# Designing a minibinder against a Parvularcula marina serine kinase

The target is a serine kinase from Parvularcula marina, or possibly one domain of it.

Target sequence: MTAPLLLPATTLALAVDADGPLCGIALLGPPGAGKSQTAMSLMTQCAHRRSRLISDDMSWLGVKDDRLVASAPAGMAGRIELRGTGISVVPAIERYPLSFAFRMGLTTERQPADPAPWAPLGEHGPTLPEFHWTHGRAGLIVFVRSILSGHSRRAGFDYMPAAADEG

Starting binder sequence: EEEEEEEIKNFDFEPSSPQYKKMFREVIAEAELADVDDDLSFIKNPDDLRDFIKQLLKAEIIFRRQRRR

Predicted complex (target, then binder):
């Protein structure tokens, strides 16, 4: 069950903090769903400047230590295609384990269910949560950034900051 | 996943609760940094916002578990 699989996915390794492990994500969905644009936004808006592209368009998926690991096909590392702009070269990482998948391009559902299991290598392979995203690209960017920050990294606005005293 | 369901079940999603306010502040902080006003209309719908925050809590719990391994 360790044979790798090539499938349509834009994959990233996003910085969580200044020096710790990255968070791998997969953006799924049909062409034109906004996967590359979302990936570029997440990387360029990274306050730590440590986020990296794994692969755009097509990603190899394999297994290491019971985790799903993404990598770029040969010759594709660091290349991302943006609609109307063409191919750009961005900071990349050869491979990284994935934590979440987001299926974009859904237009028929108003309210997403709980995340579904995503097991691209079959029922005996690793599983990770797949969010069926219906709040648009901007909502997805905010959602992902919020996961990465955990509790807010910047408590810069709140009507009751004096009451906040927990970690 | 049983711990995940219990933490979510015990989370107070009332807008006035300290737990909800904390997560709401986080979402607003990230929205300000992302500068993506026009596509965030769901924030103005209390039901959509509550569902967003509920899913975010689930994702954060999952992420915490993964980082501890």
């Amino acid at each position: 069950m360790t044979a790798p699989l090539l499938l349509p996915a834009t994959t990233l390794a996003l910085a969580v903090d200044a020096d710790g492990p990255l968070c791998g994500i997969a953006l799924l969905g049909p062409p034109g769903a906004g996967k590359s644009q979302t990936a570029m936004s997440l990387m360029t808006q990274c306050a730590h400047r440590r986020s990296r592209l794994i692969s755009d368009d097509m990603s190899w998926l394999g297994v290491k230590d019971d985790r799903l690991v993404a990598s770029a096909p040969a010759g594709m590392a660091g290349r991302i295609e943006l609609r109307g702009t063409g191919i750009s070269v961005v900071p990349a990482i050869e491979r990284y384990p994935l934590s979440f998948a987001f299926r974009m391009g859904l237009t028929t559902e108003r309210q997403p269910a709980d995340p579904a299991p995503w097991a691209p290598l079959g029922e005996h392979g690793p599983t990770l949560p797949e969010f069926h995203w219906t709040h648009g690209r901007a909502g997805l960017i905010v959602f992902v950034r919020s996961i990465l920050s955990g509790h807010s990294r910047r408590a810069g606005f709140d009507y009751m900051p004096a009451a906040a005293d927990e970690g | 996943e049983e711990e995940e369901e219990e933490e979510i079940k015990n989370f107070d999603f009332e807008p006035s609760s300290p737990q909800y306010k904390k997560m709401f502040r986080e979402v607003i902080a990230e929205a300000e940094l992302a500068d993506v006003d026009d596509d965030l209309s769901f924030i103005k719908n209390p039901d959509d916002l509550r569902d967003f925050i509920k899913q975010l809590l689930k994702a954060e719990i999952i992420f915490r578990r993964q980082r501890r391994r």

All structures and outcomes described here are model predictions, and none comes from an experiment.

## Helix 2 opposite the target's Val142

Trial 1 introduces Ala31Met into the starting binder, our first reference, and predicted binding is much weaker. In binder helix 2, Ala31 rests its methyl group against the target's Val142. With methionine there, the model cannot place the binder reliably. A likely reading is that the long side chain has no room between the two helices.

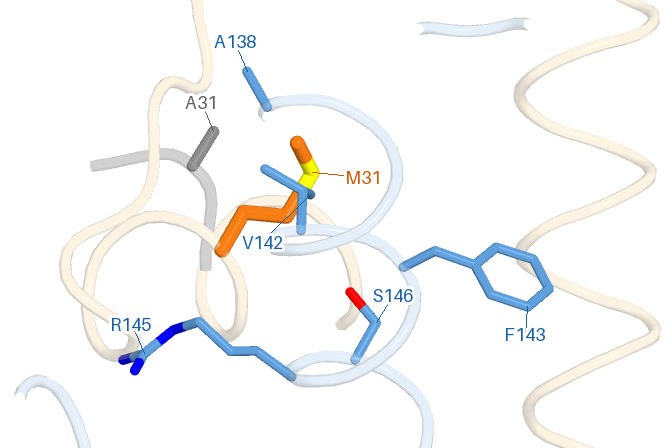
Ala31Met overlaid on the reference pose near the target's Val142 and Ser146, with the old side chain in gray, the new one in orange and target residues in blue. Only one of the repeated predictions is pictured each time, with dashes for its possible hydrogen bonds; a bond that most other predictions lack is treated as absent in the text.

Trial 2, Ala31Ile, is also predicted to bind far worse. Again no dependable arrangement of the complex emerges. Isoleucine is shorter than methionine but branches close to the backbone. Both are hydrophobic, so the problem beside the target's Val142 is probably size, and Ala31 stays.

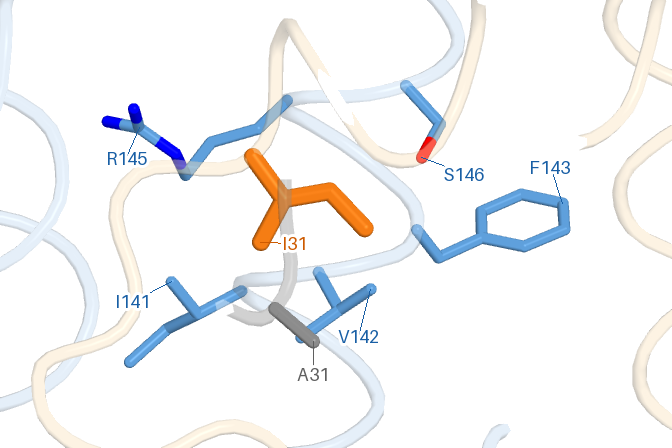
Ala31Ile overlaid on the reference pose, with the target's Ile141, Val142 and Arg145.

## Helix 3 and the surrounding contacts

Trial 3 makes Leu57Tyr in helix 3, and the variant is predicted to bind better. Neither side chain keeps a contact with the target. Elsewhere, binder Phe42 gains the target's Ala138 and Val142, binder Leu40 leaves Ala138, and binder Gln66 adds a hydrogen bond to the backbone of target Ser99. The effect may be indirect, since contacts at position 57 do not explain it. This variant becomes the reference.

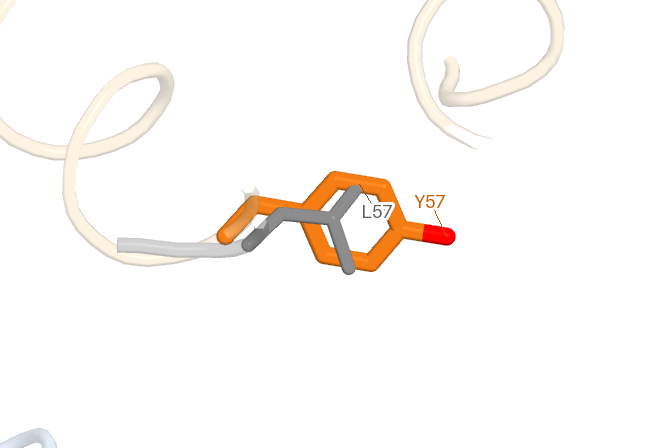
Leu57Tyr, with no target residue close enough to be drawn.

Trial 4 combines Tyr57Val/Glu60Met/Arg67Gln, and predicted binding is stronger. Val57 still makes no lasting target contact. Glu60 lay against the target's Gly150 and paired with its Arg154, whereas Met60 reaches the target's Ile147 and Tyr159, hydrophobic partners that suit methionine. Gln67 stays against the target's Pro21 and His151 but lacks the arginine's hydrogen bonds to the target backbone.

The binder also shifts, bringing its Asp48 into a hydrogen bond with target His135 and its Asp51 into a salt bridge with target Arg110. No single mutation can be credited, and all three enter the reference.

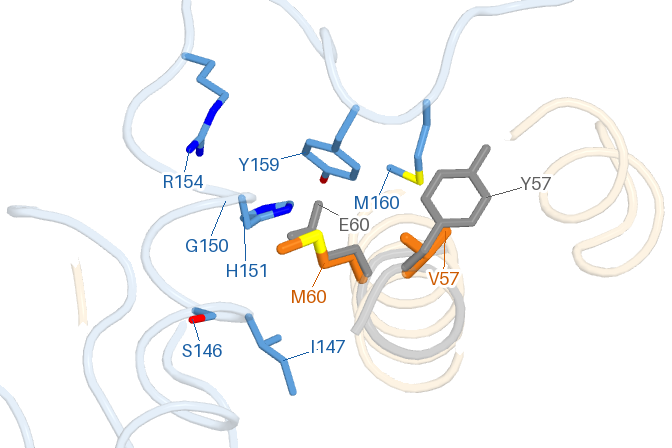
Glu60Met and Tyr57Val, with target residues including Ile147, Gly150, Arg154 and Tyr159.

With Glu26Asp/Glu30Met/Gln66Phe, trial 5 is predicted to bind much worse. Position 26 only grazes the target with either acid. Met30 still lies along the target's Arg145, Ser146 and Ser149, but cannot make the glutamate's salt bridge to Arg145 or its hydrogen bond to Ser149. Phe66 likewise touches the target's Ser99 without the hydrogen bond that glutamine supplied. Covering polar groups without pairing them is a plausible cost, and the reference is unchanged.

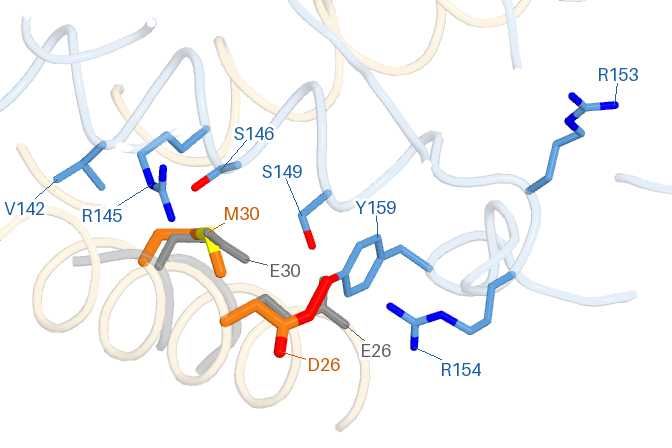
Glu30Met and Glu26Asp, with target residues including Arg145, Ser146, Ser149 and Tyr159.

In trial 6, Val27Ala/Ile43Met/Phe63Tyr, predicted binding is weaker. Position 27 remains marginal, and position 43 loses a faint contact with target His135. Tyr63 keeps the phenylalanine's contacts with the target's Cys23, Phe100 and His151 and adds Val16 and Ser99, while binder Phe42 slips off target Ala138 and Val142. The added hydroxyl may suit its largely nonpolar surroundings poorly, though it is not tested alone. The mutations are dropped.

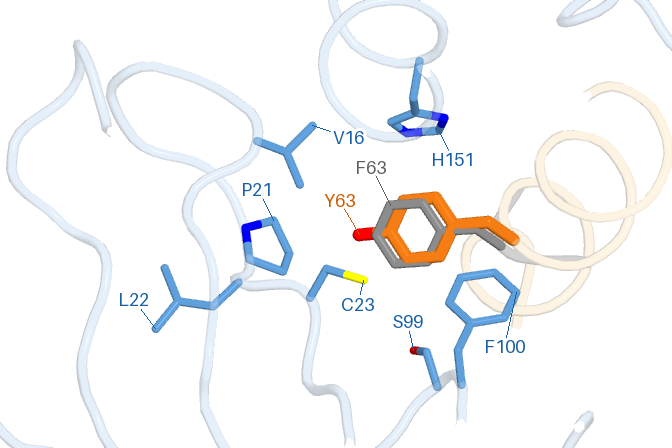
Phe63Tyr among the target's Val16, Cys23, Ser99, Phe100 and His151.

Trial 7 tests Asp48Ser/Leu56Met/Arg68Ser, and predicted binding falls sharply. The model finds no trustworthy placement, so only the old contacts can guide us. Asp48 hydrogen bonds to the target's His135, Leu56 nestles against its Phe143, Ser146 and Ile147, and Arg68 has no regular partner. Disturbing the central leucine is one possible cause, and all three original residues stay.

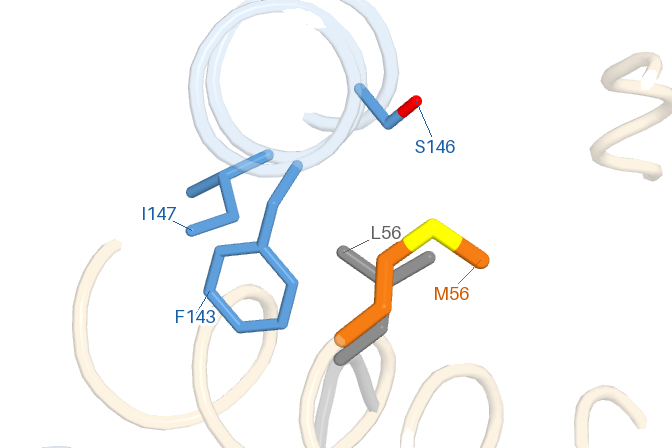
Leu56Met beside the target's Phe143, Ser146 and Ile147.

Trial 8, Gln55Ala, leaves predicted binding about the same. Gln55 hydrogen bonds to the target's Gln111 and the backbone of its Pro112, while leaning on Phe131 and Phe143. Alanine loses the hydrogen bonds, keeps both aromatic neighbors and touches target Ala113. Those bonds apparently contribute little overall, perhaps because water can replace them. The reference retains Gln55.

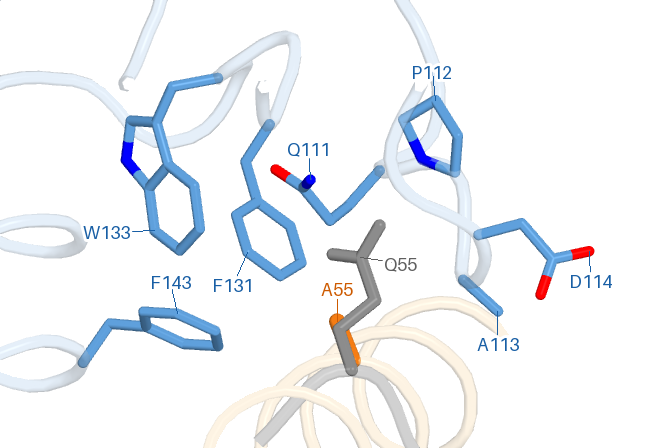
Gln55Ala with target residues including Gln111, Pro112, Ala113, Phe131 and Phe143.

## The loop residue Phe42

Trial 9 adds just a hydroxyl, Phe42Tyr, and is predicted to bind far worse. From the loop before binder helix 3, Phe42 covers the target's His135, Ala138, Gly139 and Val142. Tyrosine keeps only His135 and Gly139, and binder Asp48 also loses hold of His135. This shallow, mostly nonpolar patch seems to accommodate a plain ring better than one with a polar tip.

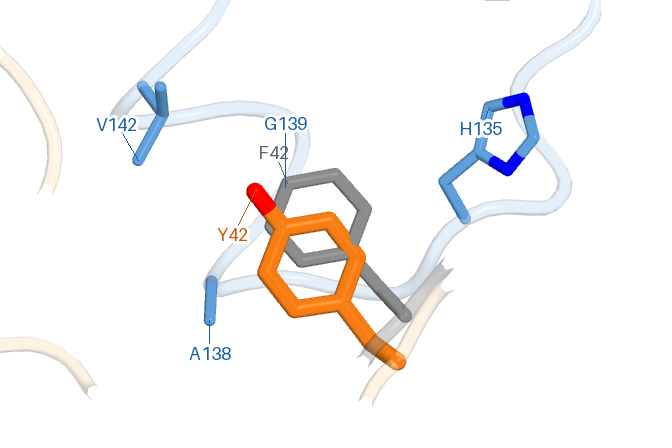
Phe42Tyr with the target's His135, Ala138, Gly139 and Val142.

Predicted binding is also much weaker in trial 10, Phe42Arg. Arginine touches the target's His135 and hydrogen bonds to the backbone of its Thr134, but abandons Ala138, Gly139 and Val142. Binder Asp48 again parts from His135. A flexible, charged chain is probably a poor substitute for the flat hydrophobic ring, so Phe42 remains.

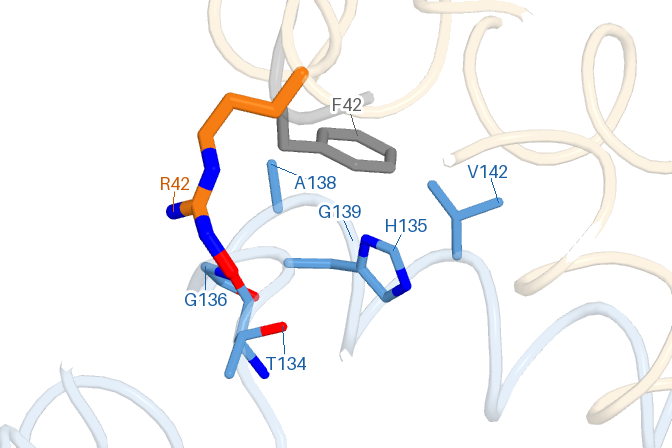
Phe42Arg with target residues including Thr134, His135, Ala138 and Val142.

## Around the rim of the interface

Trial 11 brings together Lys22Asn/Lys58Tyr/Arg64Ser, and the design is predicted to bind much worse. Asn22 removes a positive charge near the target's Arg154, which ought to help. Ser64 trades contact with target Phe157 for a hydrogen bond to His151. Tyr58 lies against the target's Pro115 and Pro129 but gives up the lysine's salt bridge to Asp114. That lost pairing may contribute, and the set is discarded.

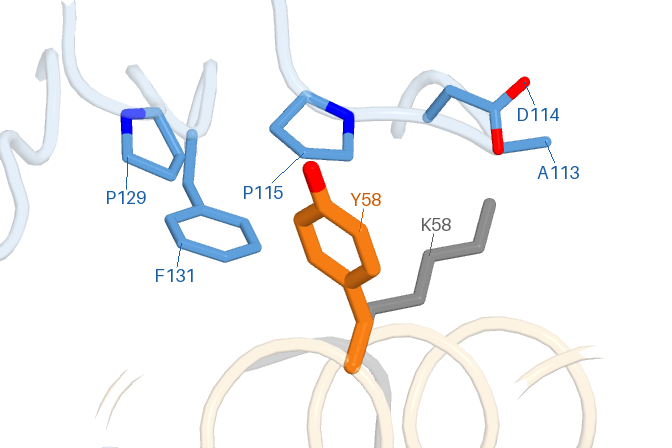
Lys58Tyr with target residues including Asp114, Pro115 and Pro129.

For trial 12, Ala31Gly/Lys58Leu/Ile61Ser, predicted binding is far weaker. Gly31 lacks the methyl that met target Val142, and glycine also tends to destabilize helices. Neighboring binder Glu30 loses its salt bridge to target Arg145. Leu58 touches target Pro115 but cannot pair with Asp114, which binder Lys54 picks up instead. Position 61 has no lasting contact before or after. The causes cannot be separated, and the reference stands.

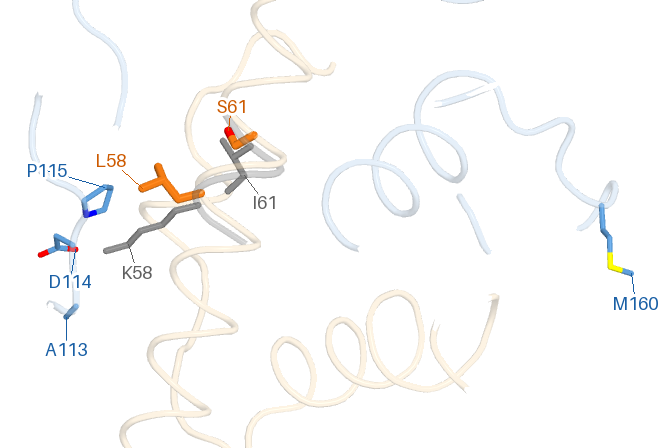
Lys58Leu and Ile61Ser, with the target's Ala113, Asp114, Pro115 and Met160.

Trial 13, Glu2Tyr/Met23Phe/Asp48Ile, is predicted to bind far worse. Position 2 stays out of the interface, and Phe23 meets the target's Phe157 and Tyr159, where methionine only brushed Tyr159. Ile48 cannot hydrogen bond to target His135 and scarcely reaches it. Binder Leu40 replaces Phe42 on target Ala138 and Val142. The contacts point to no clear culprit, and none of the mutations is kept.

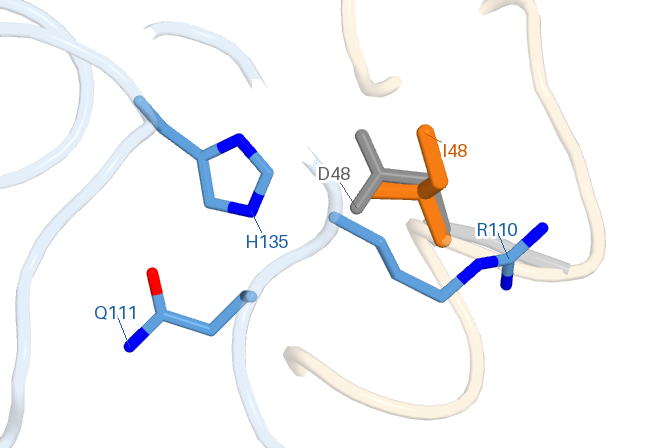
Asp48Ile with the target's Arg110, Gln111 and His135.

In trial 14, Phe42Trp/Gln55His/Arg64Met, predicted binding drops steeply. No reliable complex is found. The mutations replace the ring over target Val142, the glutamine bonded to target Gln111 and the arginine against target Phe157. Since both single substitutions of Phe42 fare badly, bulky tryptophan is a reasonable suspect, though an unproven one. The reference again holds.

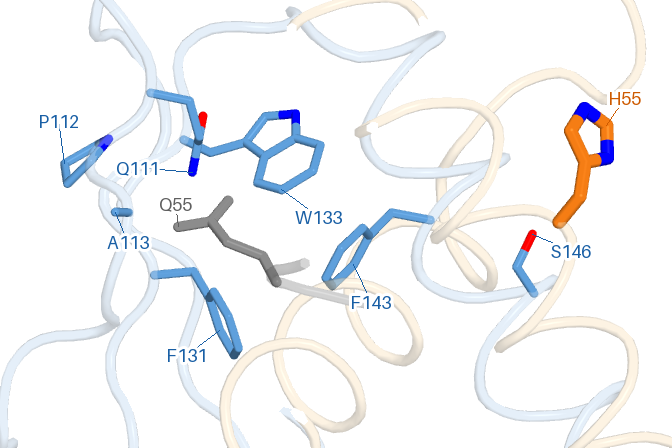
Gln55His overlaid on the reference pose, with target residues including Gln111, Pro112, Phe131 and Phe143.

Trial 15 makes Glu1Asn/Glu26His/Lys58Arg, and this variant is predicted to bind better. Position 1 has no steady partner either way. Where Glu26 only skimmed the target's Ser146, His26 hydrogen bonds to that residue's backbone and to Ser149, and rests against Phe157. An imidazole ring suits such a mix of polar and aromatic neighbors. Arg58 preserves the salt bridge to target Asp114 and adds contact with Pro115. Either change could contribute, and all three mutations join the reference.

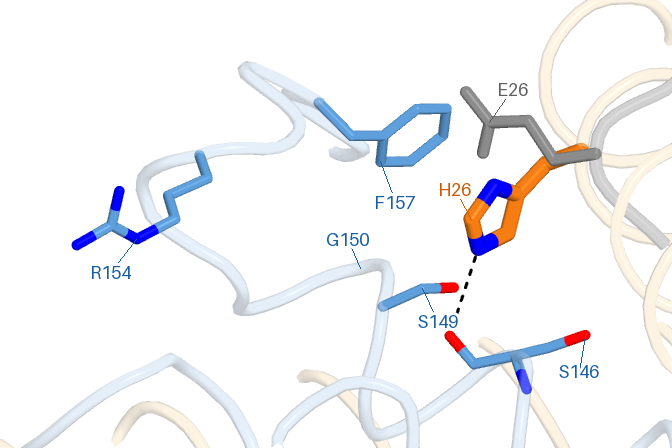
Glu26His with target residues including Ser146, Ser149 and Phe157.

Trial 16, Asp48Glu, makes no appreciable difference to predicted binding. The longer acid loses the hydrogen bond to target His135, and binder Leu40 takes over from Phe42 on target Ala138 and Val142. Similar changes appear in trial 13, so they are unlikely to explain that result alone. A negative charge or a polar side chain may matter more here than the particular bond. Asp48 is retained.

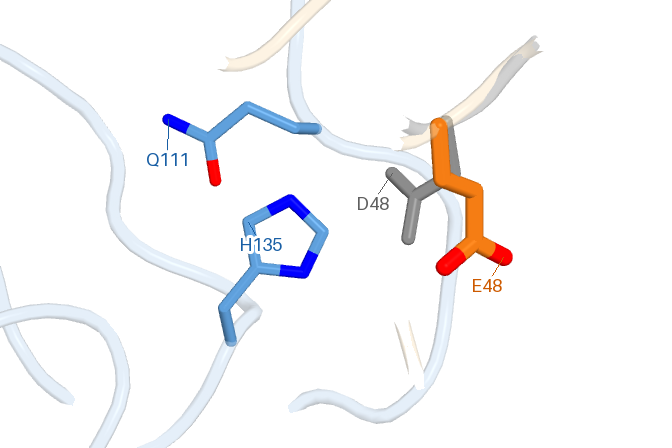
Asp48Glu with the target's Gln111 and His135.

With Lys54Arg in trial 17, predicted binding is essentially unchanged. Lys54 has no persistent target contact, and arginine only brushes the target's Ala113. Exchanging one positive residue for another at the periphery appears to matter little, and Lys54 stays.

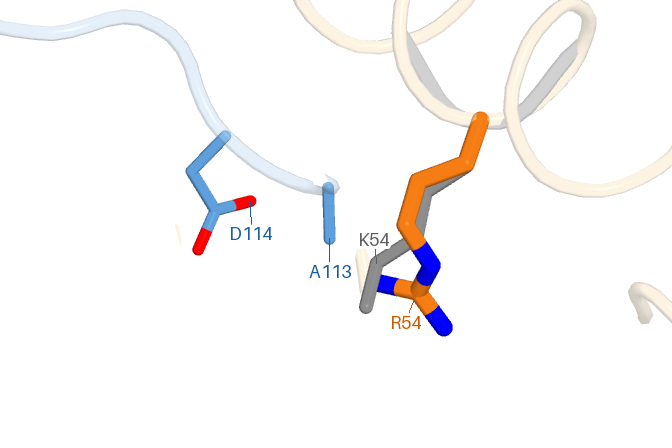
Lys54Arg near the target's Ala113 and Asp114.

## What the target asks of a binder

The best design is the reference from trial 15, carrying Glu1Asn/Glu26His/Leu57Val/Lys58Arg/Glu60Met/Arg67Gln. It is predicted to bind far better than the starting binder, and its interface is modelled with confidence.

Final binder sequence: NEEEEEEIKNFDFEPSSPQYKKMFRHVIAEAELADVDDDLSFIKNPDDLRDFIKQLVRAMIIFRRQQRR

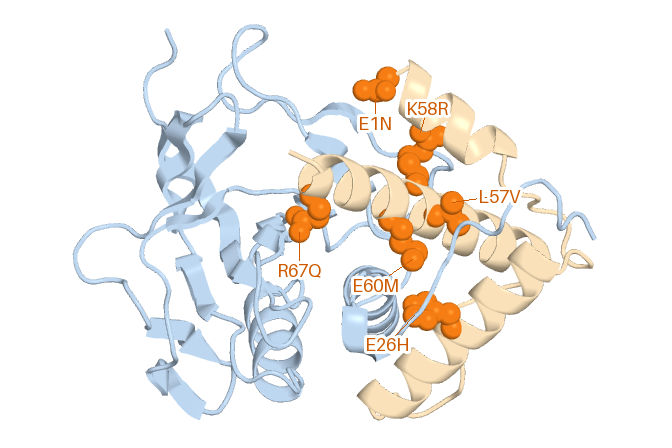
The whole final complex, with the target in pale blue, the binder in pale orange and side chains that differ from the start as orange spheres.

The predictions favor a hydrophobic face on binder helix 3. Phe52, Leu56, Ala59, Met60, Ile62 and Phe63 together cover the target's Phe100, Phe131, Trp133, Phe143 and Ile147, although none of these binder positions is varied alone. The clearest preferences are a small alanine at binder position 31, against target Val142, and an unsubstituted phenylalanine at position 42, over the stretch from target His135 to Val142.

Around this core, the favored designs match polar partners. Binder Glu30 pairs with target Arg145, a positive residue at position 58 meets target Asp114, His26 bonds to target Ser146 and Ser149, and Gln66 bonds to target Ser99. These preferences are less certain because they come from combined mutations. Position 48 accepts either acid, position 54 takes lysine or arginine, and position 55 tolerates alanine.

The predictions argue against bulk at position 31, tyrosine or arginine at position 42 and, more tentatively, replacing charged partners at the rim with hydrophobic residues. They also suggest that a position without a steady target contact, such as 57, can still influence how the binder sits.